# Side chains at the interface of a minibinder and an HPr domain

The target is an HPr domain-containing protein from Desulfovibrionaceae, and the starting design is a helical minibinder of 76 residues.

Target sequence: MVAGAQKGMHTVQQTIQEHEDCLFARICVNNELGLHARPAARIAQEAQKFRCELRLEVKGQEVDAKSILDILSLAAARGSEITLKSRGSDARAALEHMMQVFSCALDEDA

Starting design: SAFEEAVKALGDEKAQRIYKYSKEAKREFGPEDEPLLEWAFNNFAGDLKEVMEAKGVSEAEQKKVLKAQREFMFSQ

The predicted pose of the binder on its target:
């Protein structure tokens, strides 16, 4: 038994990795309709709460997580793997929060 | 709508996506979602203003376009 009082014991790896001043985490889109208008607006709104740079990457396309248009351009469907990237003073808090947003706030489609 | 006509006149892909999303937001957001819709409008208005500035649209016309966008997004 893993002593994982981790609230995020998901099948997706939830490790935050560091490289230089940049933090990375991988998550998966679980909502049935993908990142359409409503979840995209939710993501951008939550990302705007942080001062750091926040980026989303899907299949080599990297966009600003604080821009609803940019998020929609990813056309990320259910099952898409997204790399969250952050850089700045509140970068770790931002990634932890956004991982939770993708886990919880986007499930409303289901 | 005045917003749709203004976007067509710009002939810009980013402006066309803003129009498309504005239509989707109108359809998807209900009355209890107005704070989120207001946030979305402000987010898009910045992008649309940038497009209009790059195309040399006058300040007066920019103001009219953004007003049309807001009226479109918040109308039933």

All structures and binding effects described here are computed, and none has been measured.

The binder sits on the target through its second and third helices and the loop between them. Binder residues K14, I18, F44 and D47 surround target L69, while N43 hydrogen-bonds to the target backbone nearby. Binder L36 and W39 lie along the target helix bearing A41, Q45 and Q48, and binder E28, F29 and D33 gather around target R38. Each step mutates the current lead, initially this design, and is compared with it.

## 1. L36Y

Binder L36, on helix 3, rests against target A41. Swapping in L36Y is predicted to leave a far weaker binder. Y36 cannot be placed with confidence, so its contacts are unknown, but the ring may be too bulky for the site.

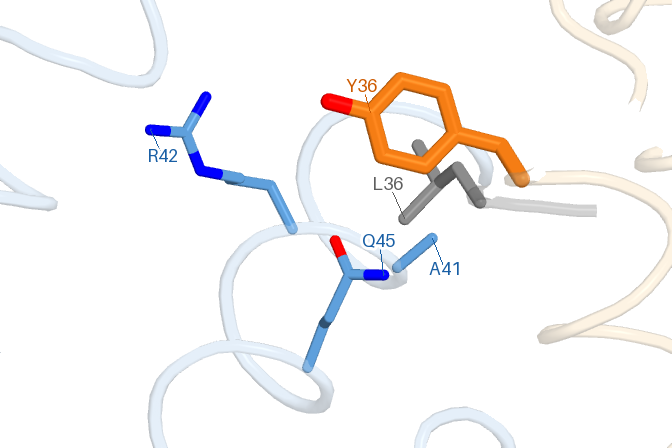
L36Y near target A41, R42 and Q45, with the old side chain gray, the new one orange and target residues blue. Here and below, any dashes link polar atoms that lie close in one sampled model; a bond that most other predictions lack is treated as absent in the text.

## 2. L36F

The same leucine, lying on target A41, now becomes phenylalanine. In the model, L36F appears to impair binding severely. Again no reliable placement emerges. Since both aromatics fail, the ring is a likelier cause than tyrosine's hydroxyl, and L36 stays.

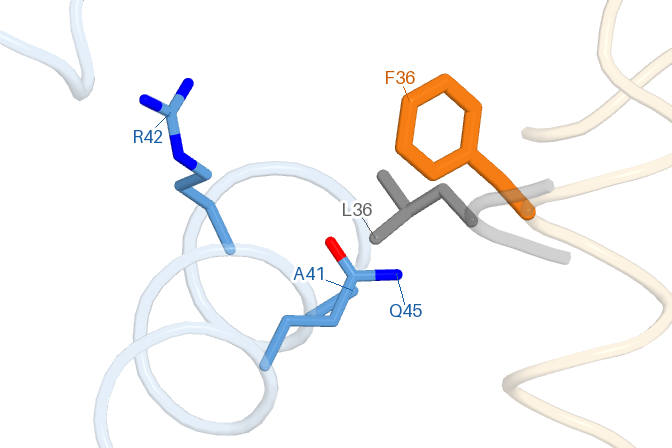
L36F beside target A41, R42 and Q45.

## 3. W39F

Binder W39, on helix 3, contacts target Q45 and Q48. Grafting W39F onto the current lead greatly improves its predicted grip, and the mutation is carried forward. F39 keeps both contacts and adds target A44 and I68, while binder L36 gains target R42. The smaller ring probably settles more closely against these nonpolar side chains.

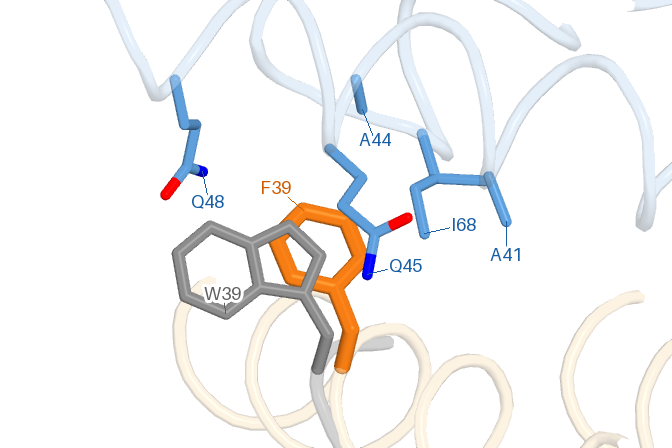
W39F among target A41, A44, Q45, Q48 and I68.

## 4. Y21L

In the current lead, Y21 on helix 2 covers target L69 and L72. Swapping in Y21L is expected to weaken the binder. L21 reaches both leucines, but contacts elsewhere shift: binder E28 loses target H36 and A37, while new contacts form with target R38, A41 and R42. The larger tyrosine may help set how helix 2 sits.

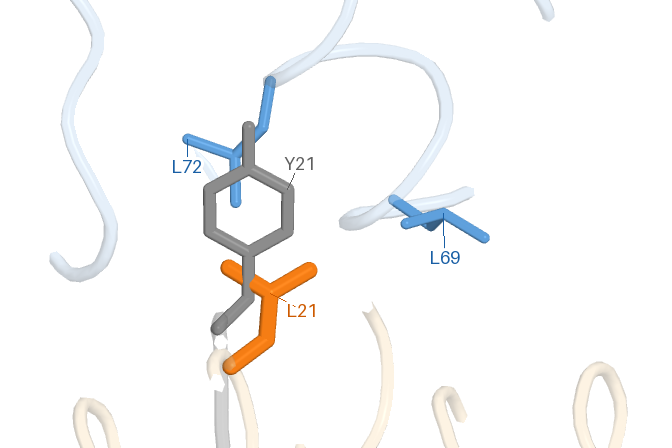
Y21L against target L69 and L72.

## 5. A40V

Binder A40, on helix 3, only grazes target I68. A40V appears to impair computed binding. V40 makes fuller contact with I68, so added contact need not help. Its branched side chain may crowd the interface, and valine also favors helices less than alanine does.

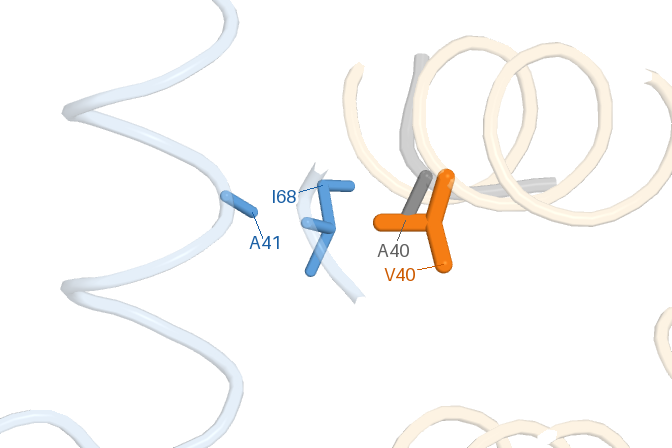
A40V near target A41 and I68.

## 6. F39D

Binder F39 touches target A44, Q45, Q48 and I68. Grafting F39D onto the current lead loosens its predicted grip. D39 offers just a hydrogen bond to Q45, which probably cannot repay the lost packing or the cost of partly burying a charge.

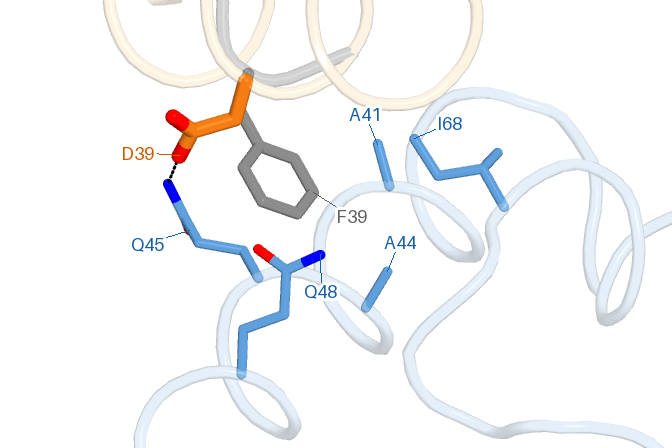
F39D with target A41, A44, Q45, Q48 and I68.

## 7. L36D

Binder L36 now lies against target A41, R42 and Q45. Swapping in L36D is predicted to leave an about equally good binder, so the lead is unchanged. D36 only brushes Q45, and the backbone of binder E28 gains a hydrogen bond to target R38. Nearby target arginines may favor an acid enough to offset the lost packing. This position seems more sensitive to bulk than to polarity.

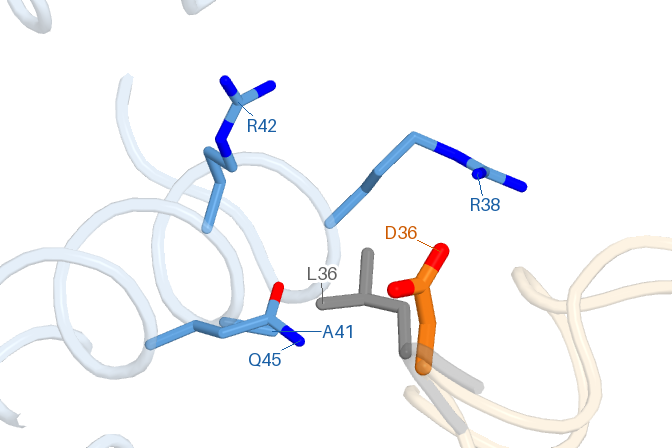
L36D near target R38, A41, R42 and Q45.

## 8. D33N

Binder D33, in the loop, forms a salt bridge with target R38. D33N appears to impair modelled binding. N33 finds no lasting partner, and binder L36 loses target Q45, although binder F29 gains target A41. Asparagine is close to aspartate in size, which points to the missing charge as the cause.

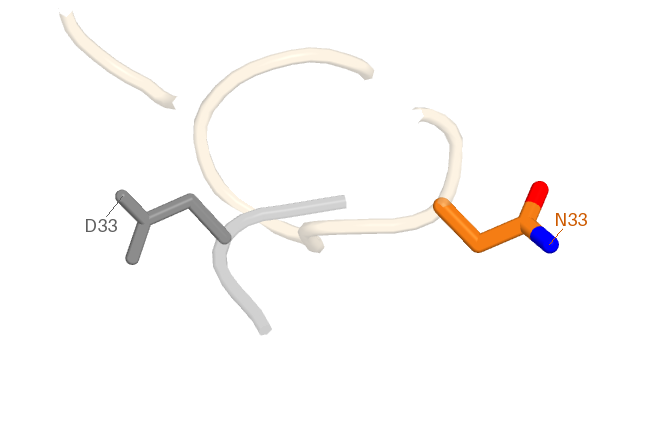
D33N, with the old binder overlaid on the new pose and no target residue close enough to draw.

## 9. E28D

Binder E28, on helix 2, lies against target H36 and A37 and hydrogen-bonds to H36 and the R38 backbone. Grafting on E28D leaves the predicted grip essentially unchanged, and E28 stays. The shorter D28 scarcely reaches H36 and R38, while binder R17 gains a hydrogen bond to the backbone of target L69. That may compensate, or the lost bonds may be worth little in competition with water.

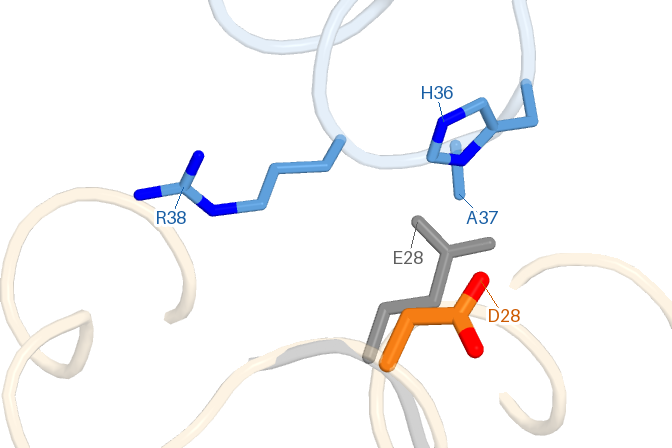
E28D beside target H36, A37 and R38.

## 10. A40S

Binder A40, in marginal contact with target I68, becomes serine. With A40S swapped in, the design is expected to bind about as well, and the lead keeps alanine. S40 lightly touches target A41 and I68. Taken with valine, this suggests that the position needs a small side chain.

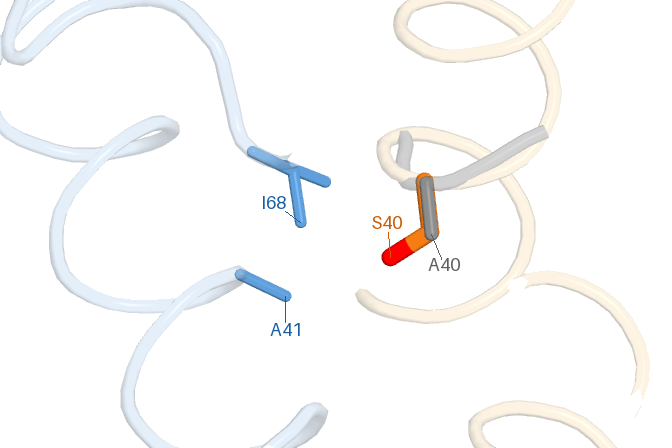
A40S near target A41 and I68.

## 11. E34R

Binder E34, on helix 3, has no persistent contact with the target. E34R appears to have little effect on computed binding and is not kept. R34 likewise finds no partner, which probably explains why reversing the charge is tolerated.

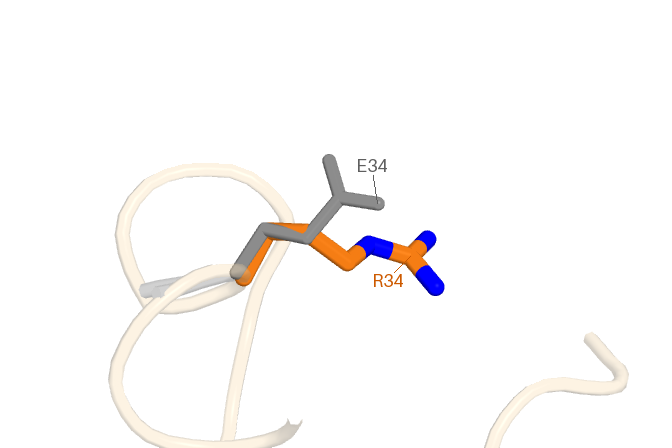
E34R, with no target residue near enough to show.

## 12. R17L

Binder R17, on helix 2, leans on target L69. Grafting on R17L leaves the modelled grip about the same, and R17 stays. L17 only skims L69, and binder L36 loses target Q45, so neither contact seems decisive.

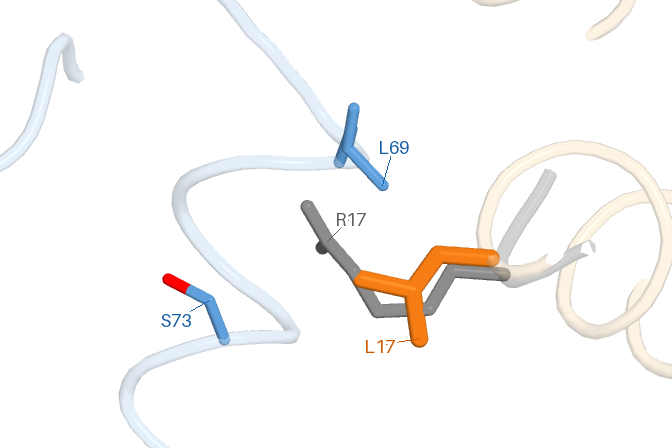
R17L near target L69 and S73.

## 13. R17V

The same arginine, resting on target L69, becomes valine. Swapping in R17V is predicted to give a weaker binder. V17 skims L69 much as leucine does, so contacts do not explain the difference. Valine branches next to the backbone and may destabilize the helix.

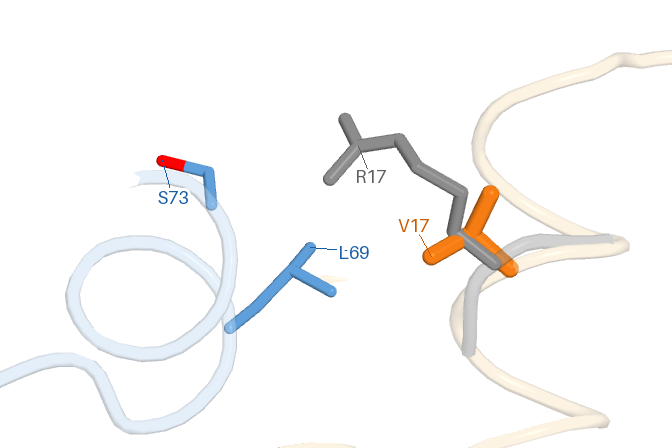
R17V near target L69 and S73.

## 14. F44R

Binder F44, on helix 3, presses against target I68 in the current lead. In the prediction, F44R appears to impair binding sharply. R44 holds no stable contact, and binder Y21 loses target L69. A flexible, charged side chain is probably a poor cover for this hydrophobic patch.

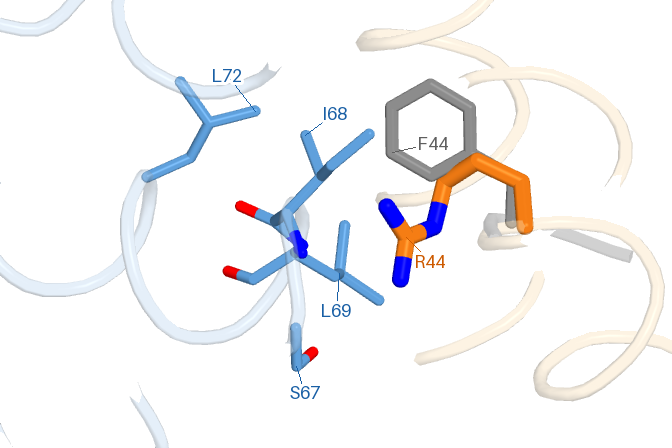
F44R with target S67, I68, L69 and L72.

## 15. F29I

Binder F29, in the loop, contacts target A37 and R38. Grafting F29I onto the current lead improves its predicted grip, and the mutation is carried forward. I29 touches only R38, but its neighbors gain: binder E28 adds hydrogen bonds to the backbone of target A37 and, through its own backbone, to R38, while binder D33 adds a salt bridge with target R42. The smaller side chain may let the loop seat better. Some of these gains also accompany Y21L, so they are unlikely to be the whole explanation.

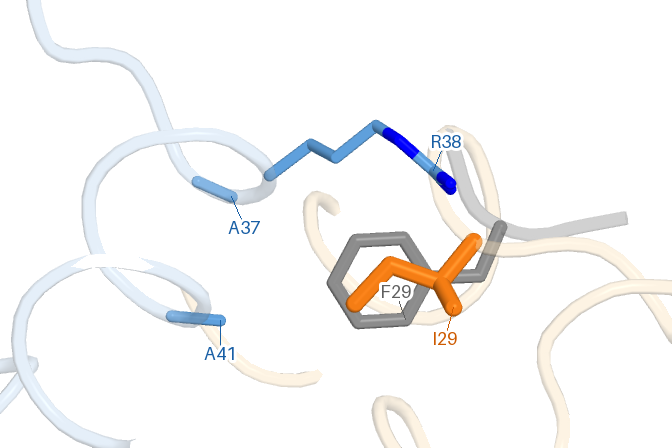
F29I beside target A37, R38 and A41.

## 16. N43Q

Binder N43, on helix 3, hydrogen-bonds to the backbone of target K66 and I68 and rests on I68. Swapping in N43Q is expected to leave a comparable binder, and N43 stays. Q43 makes the same contacts, although binder R17 loses target L69. The amide group seems to serve at either length.

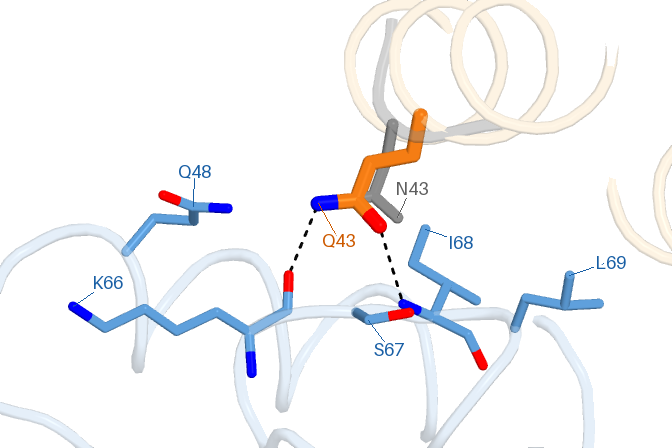
N43Q with target Q48, K66, S67, I68 and L69.

## What this target wants

The best design is W39F/F29I, predicted to bind far better than the start, with a confidently modelled interface.

Final sequence: SAFEEAVKALGDEKAQRIYKYSKEAKREIGPEDEPLLEFAFNNFAGDLKEVMEAKGVSEAEQKKVLKAQREFMFSQ

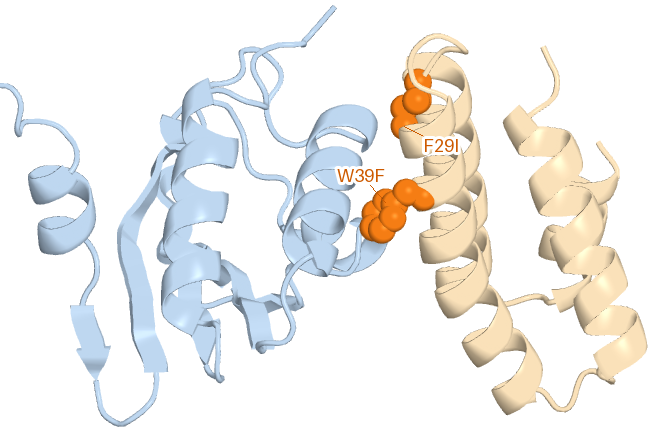
The final complex, with the target pale blue, the binder pale orange and the W39F/F29I side chains as orange spheres.

The predictions favor hydrophobic cover over target I68, L69 and L72, supplied by binder Y21, F39 and F44. At binder position 39, phenylalanine does better than either the larger tryptophan or a charged aspartate. Next to it, position 40 suits alanine or serine, and either amide at 43 can reach the target backbone.

Around target R38 and R42, the predictions favor a negative charge at binder position 33 and isoleucine over phenylalanine at 29. Binder position 28 accepts either acid, 34 either charge, and 36 leucine or aspartate.

The binder changes with the largest predicted cost are aromatic rings at 36 and arginine at 44. Valine at 17 or 40, leucine at 21, asparagine at 33 and aspartate at 39 are also best avoided.